User: The target is a BON domain-containing protein from Rhodobacterales: MARNWHILRKQDQVTLARHLPPRFDLSASTTLASGDALRLATQIRQDVWRALQKLRGFSPVVEVTQSTGGVQVTAGGRVFGAVPEPVQDRLQAVLDNPKNRARWVRCAGGMQ
The starting design is a 63-residue minibinder: EEYYVDVYFADSAKEALEVARDMVKEAEEEARENGKELLSSSTIFKDKNGNYIIVMRYYFRRR
What is the site like?

Advisor: It is rich in arginine. It spans the target's N-terminal residues, a loop carrying R18, a helical stretch with Q43, R45, Q46, W49 and R50, and another with R103, R106 and C107. The binder meets it mainly with its first strand and an acidic helix. All structures and outcomes here are computed predictions, not measurements.

User: For the binder's first trial, are Y to T at position 4, D to E at 11, D to L at 22 and E to Y at 33 worth it?

Advisor: Probably not; predicted binding falls sharply. Strand residue Y4 originally rests against target A2 and R3, while D11, D22 and E33 form salt bridges with target arginines. The variant has no reliable pose, but removing two of those acids is a plausible cost.

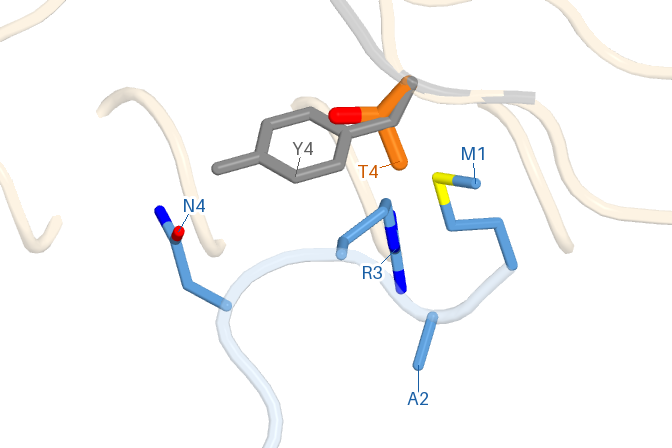
Y to T at 4, overlaid on the earlier pose near target M1 to N4, with old side chains gray, new ones orange and target residues blue. In every panel, a dashed line is a polar contact in that particular model; the discussion ignores those that don't recur across predictions.

User: What's the verdict on E to W at 15, E to R at 29, E to Q at 30 and N to L at 51?

Advisor: Unfavorable: weaker predicted binding. Helix residues E15 and E30 had paired with target arginines, and N51 had hydrogen-bonded to target R106. The new pose is uncertain; three fewer acids may suit this positive surface poorly.

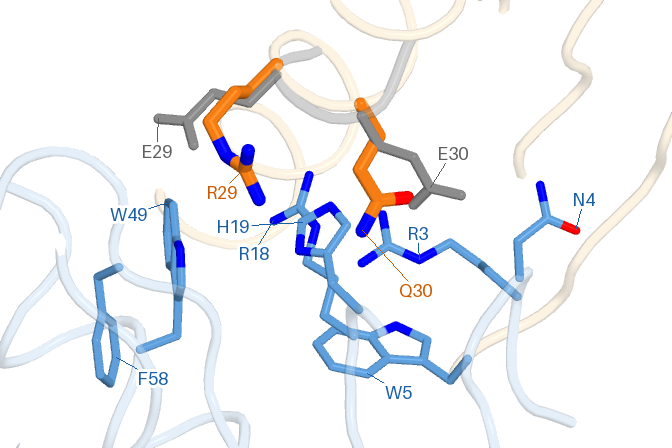
E to Q at 30 and E to R at 29, overlaid on the earlier pose near target R3, R18 and W49.

User: Does V to M at 19 improve recognition?

Advisor: Yes, predicted recognition improves greatly, making this the current lead. Both residues lean from the helix onto target R50, but longer, flexible methionine may fit that arginine's hydrocarbon stem better. Binder Y8 also gains contact with target T42 and Q43, although two salt bridges disappear elsewhere.

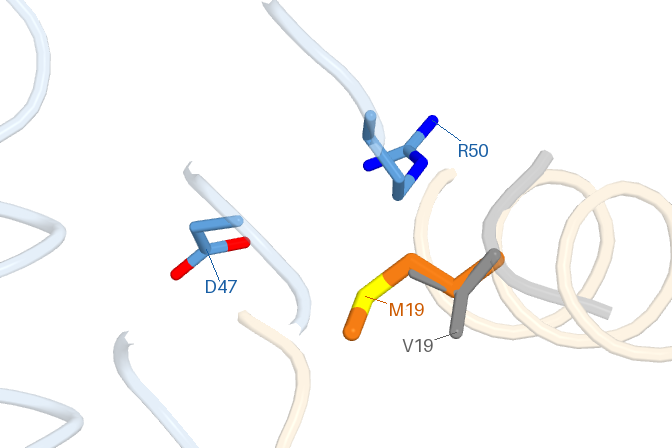
V to M at 19, beside target D47 and R50.

User: Say whether M to Y at 19, K to T at 25 and Y to E at 58 hurt or help.

Advisor: They hurt predicted binding. Y19 adds hydrogen bonds to target D47 and R103, and E58, on the third strand, adds a salt bridge to target R3. T25 loses the helix's hydrogen bond to target Q53. Extra polar contacts do not guarantee a better design.

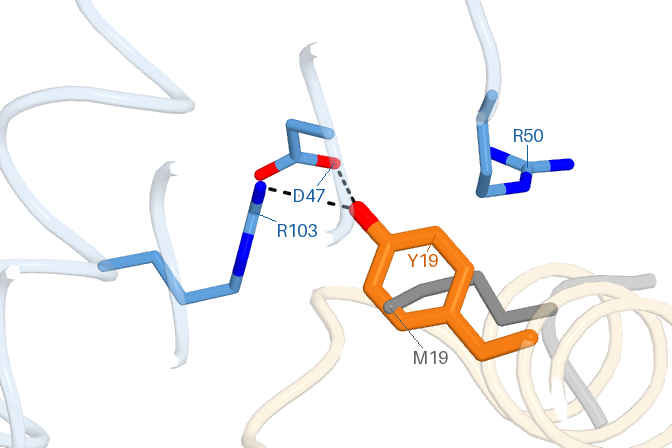
M to Y at 19, with target D47, R50 and R103.

User: Are F to Y at 9, E to K at 30 and Y to E at 58 worth it?

Advisor: Probably not; binding is predicted to fall. Y9 keeps most of phenylalanine's contacts, but K30 loses salt bridges to target R3 and R18, and E58 slips off target R3. Reversing a charge near arginines is a likely cost.

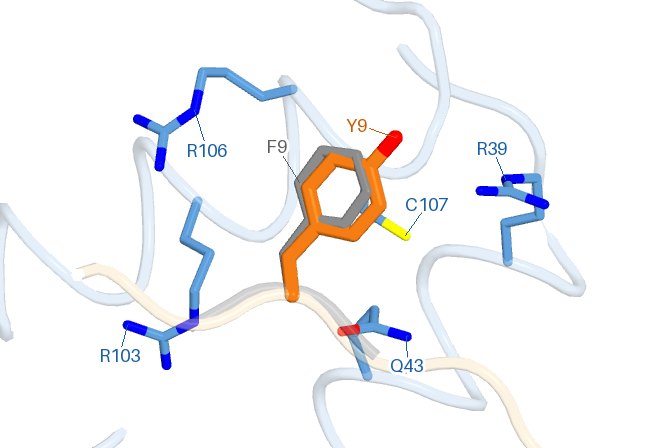
F to Y at 9, among target Q43, R103 and C107.

User: What's the verdict on D to E at 11, E to H at 26, Y to E at 58 and F to E at 60?

Advisor: Unfavorable: much weaker predicted binding, with no dependable pose. The current lead's E26 bridges target R18 and R45, which mostly neutral histidine would do poorly. Two aromatic contacts with the target's N-terminal segment are also replaced, so the cause is unresolved.

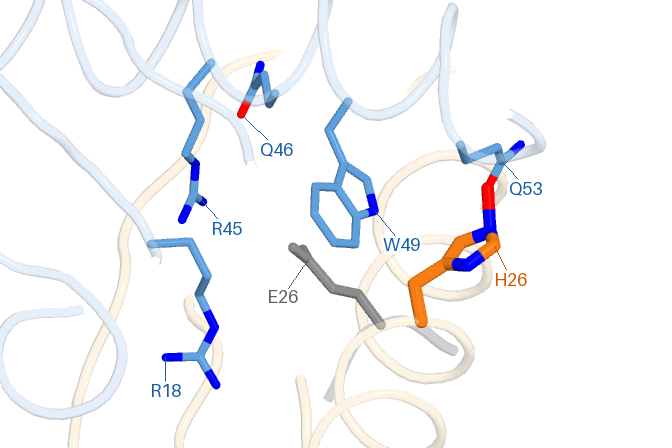
E to H at 26, near target R18, R45 and W49.

User: Do F to E at 9, K to Q at 25, E to W at 33 and F to I at 60 improve recognition?

Advisor: No, predicted recognition worsens greatly, and the pose is uncertain. Binder F9 had nestled against target R103, R106 and C107, and glutamate lacks its broad nonpolar face. Tryptophan also cannot reproduce E33's salt bridge to target R18.

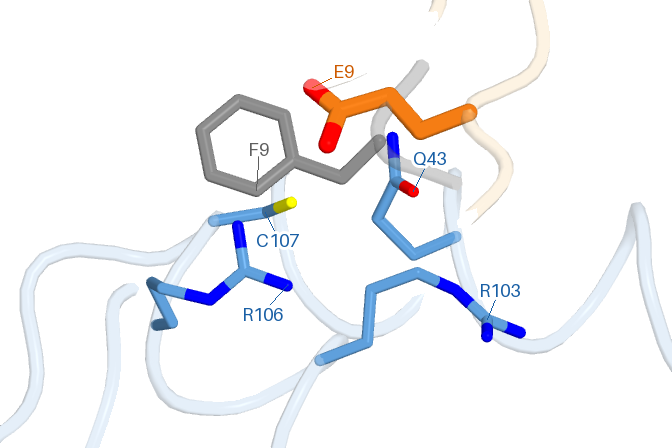
F to E at 9, with target Q43, R103, R106 and C107.

User: Do E to K at 15, M to H at 19 and D to S at 22 hurt or help?

Advisor: They hurt predicted binding badly. All three helix positions face target R50. H19 still touches it, but K15 and S22 give up both salt bridges, suggesting that this arginine favors acidic neighbors.

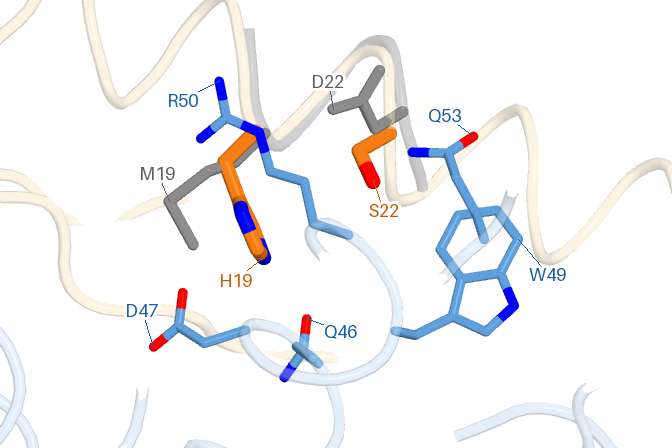
M to H at 19 and D to S at 22, around target R50.

User: Are Y to Q at 8, F to Y at 9, E to D at 18 and Y to W at 52 worth it?

Advisor: Probably, yes. A gain in binding is predicted, and all four enter the current lead. On the first strand, Q8 trades some ring contact for a hydrogen bond to target T42's backbone, and Y9 adds one to target R39. Positions 18 and 52 make little or no contact, so the strand pair is the likelier source.

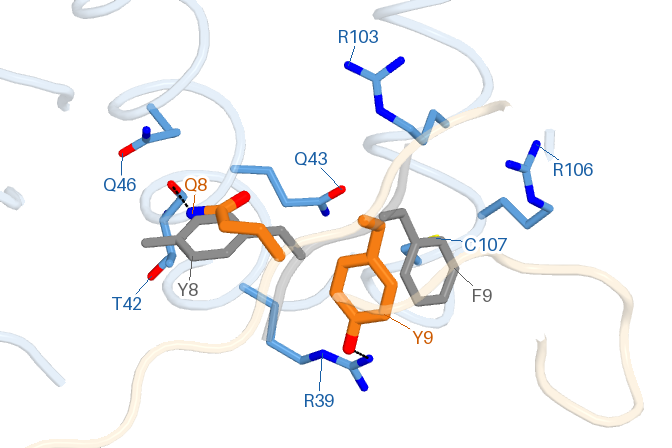
Y to Q at 8 and F to Y at 9, near target R39, T42 and R103.

User: What's the verdict on Y to W at 4, A to W at 10 and D to E at 18?

Advisor: Unfavorable: much weaker predicted binding, and no trustworthy pose. Binder Y4 had lain along target M1 to R3, while A10 only grazed target R103. Two bulky rings may crowd the first strand.

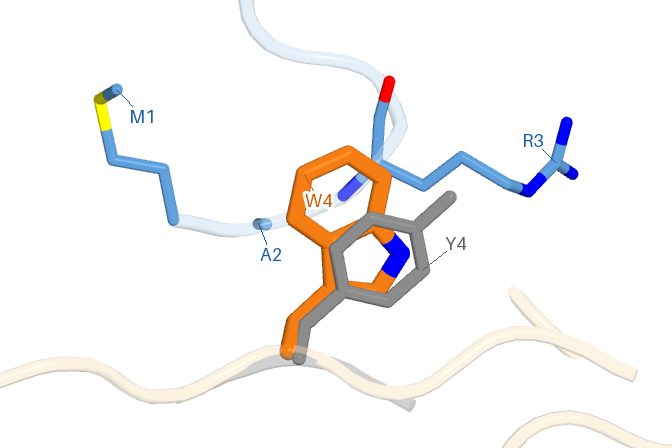
Y to W at 4, overlaid on the earlier pose beside target M1, A2 and R3.

User: Do A to R at 10, E to K at 26 and E to Y at 33 improve recognition?

Advisor: No, predicted recognition is far poorer. The pose is unreliable, but the substitutions remove acids paired with target R18 and R45 and add two positive charges, which could repel the site.

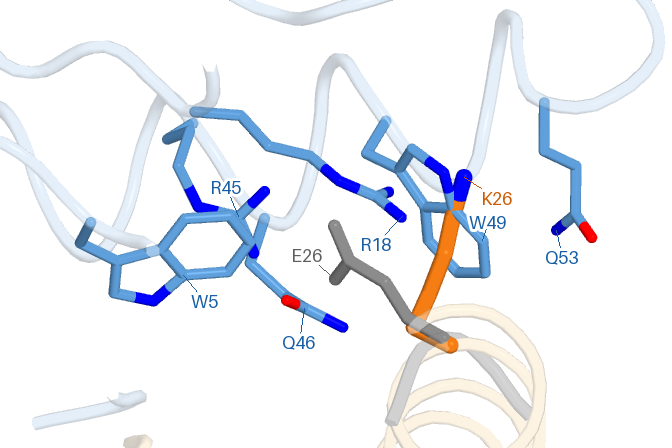
E to K at 26, near target W5, R18, R45 and W49.

User: Do Y to R at 3, E to M at 30 and L to V at 39 hurt or help?

Advisor: They help predicted binding, and all three join the current lead. Binder position 3, a previously unengaged loop residue, makes a backbone hydrogen bond with target A2. E30 had by now only a contact with target N4; M30 also reaches target W5, a suitable nonpolar partner. Position 39 stays off the interface, and Y9 loses its bond to target R39. No substitution's share is isolated.

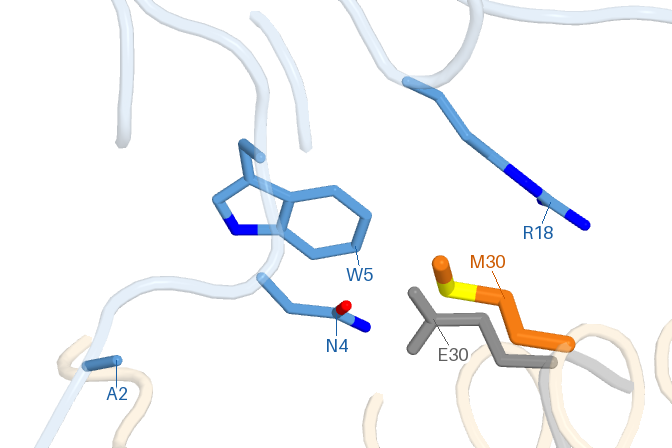
E to M at 30, beside target N4 and W5.

User: Are Y to E at 4, M to V at 19, M to K at 23 and R to Y at 57 worth it?

Advisor: Probably not; predicted binding drops steeply. E4 only brushes the target's N-terminal segment, Y57 loses target M1, and the backbone bonds to target A2 vanish. In the helix, V19 no longer reaches target Q46, and K23 puts positive charge near target R45.

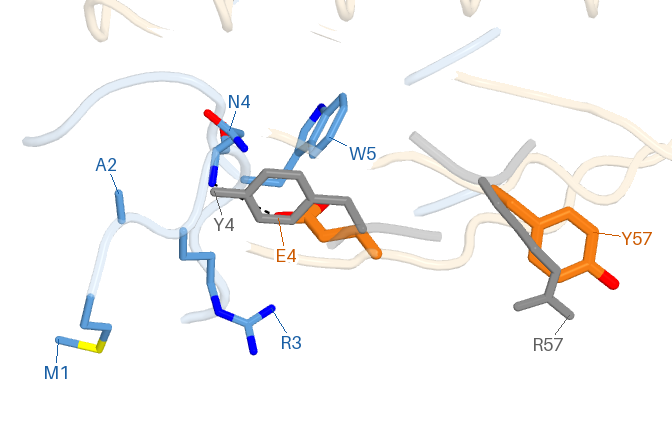
Y to E at 4 and R to Y at 57, along target M1 to W5.

User: What's the verdict on Y to R at 58?

Advisor: Indifferent: no real change in predicted binding, so the current lead stays. This strand position swaps a hydrogen bond to target N4 for one to target R3's backbone. Nearby gains at target W5 may offset losses at A2.

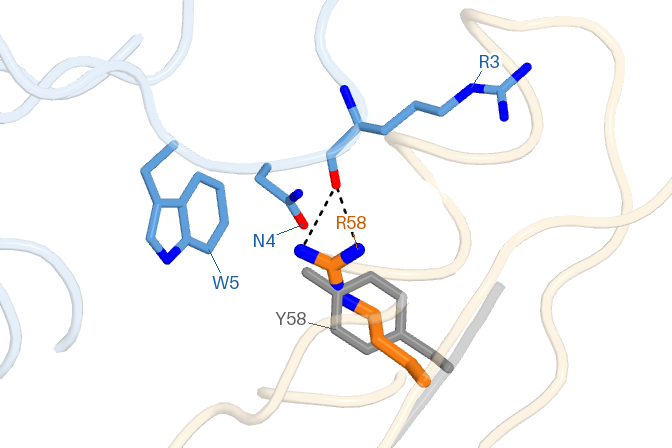
Y to R at 58, with target R3, N4 and W5.

User: Do Q to F at 8, D to R at 11, M to I at 19 and Y to R at 58 improve recognition?

Advisor: No, predicted recognition worsens markedly. In the binder's loop, R11 replaces salt bridges to target R103 and R106 with likely repulsion. F8 loses the bond to target T42, and I19 loses target Q46. R58, which bonds to target N4, is neutral alone, pointing toward the other three.

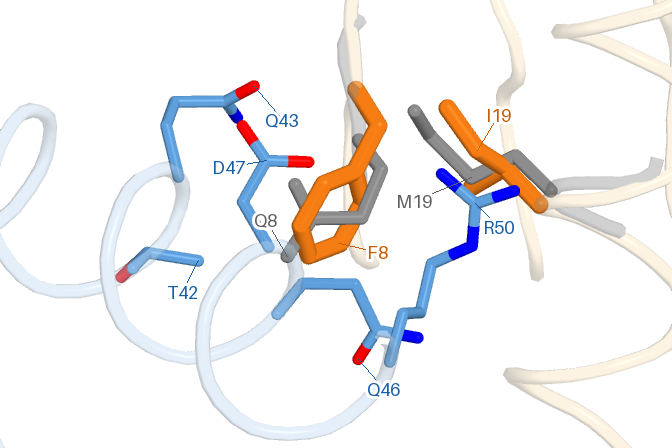
Q to F at 8 and M to I at 19, near target T42, Q46 and R50.

User: Do Y to W at 4, E to L at 26, E to D at 29 and M to Y at 30 hurt or help?

Advisor: They hurt predicted binding severely, leaving no credible pose. Leucine cannot keep E26's salt bridges to target R18 and R45, and larger rings at 4 and 30 may fit poorly around target N4.

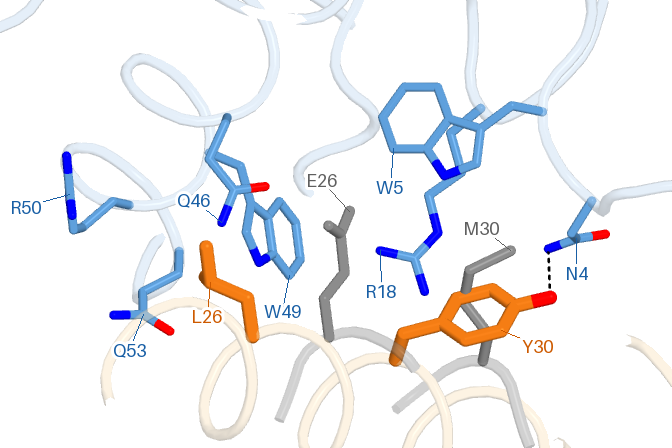
E to L at 26 and M to Y at 30, near target W5, R18 and W49.

User: Are E to R at 2, Y to E at 4, M to R at 23 and Y to F at 58 worth it?

Advisor: Probably not; a large loss of binding is predicted. Binder positions 2 and 4 let go of target A2, and F58 lacks the hydroxyl to bond with target N4. R23 does bond to that asparagine, but sits near the like charge of target R45.

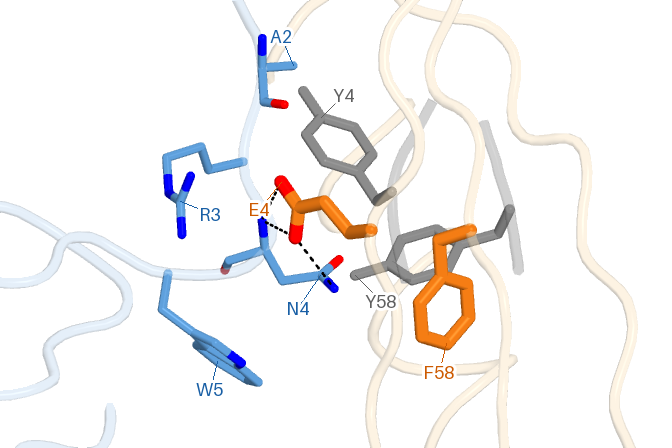
Y to E at 4 and Y to F at 58, beside target A2 to W5.

User: Which design is best overall, and what does this target want?

Advisor: The design from trial 12, with a confidently modelled interface and far better predicted binding than the start: EERYVDVQYADSAKEALDMARDMVKEAEEMARENGKELVSSSTIFKDKNGNWIIVMRYYFRRR

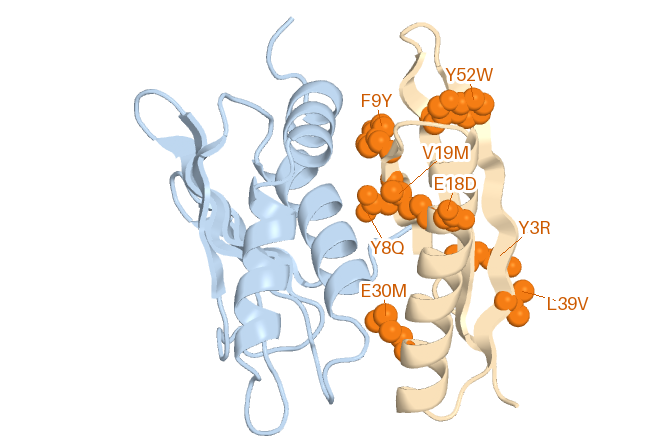
The final complex, target pale blue and binder pale orange, with side chains changed from the start as orange spheres.

The predictions favor acids facing the target's arginines: binder D11 at R103 and R106, E15 and D22 at R50, E26 at R18 and R45, and E29 and E33 at R18. Between them, they favor flexible, nonpolar methionines at 19, 23 and 30, against target R50, Q46 and W5. Methionine 19 is the only gain shown by a single substitution.

On the first strand, they favor tyrosine at 4 along the target's N-terminus, a hydrogen-bonding glutamine at 8, and an aromatic ring at 9 against target R103 and C107. Position 58 tolerates tyrosine or arginine.

They argue against positive charge at 11, 15, 23 or 26, and against replacing Y4, E26 or E33, though these warnings all come from combined substitutions.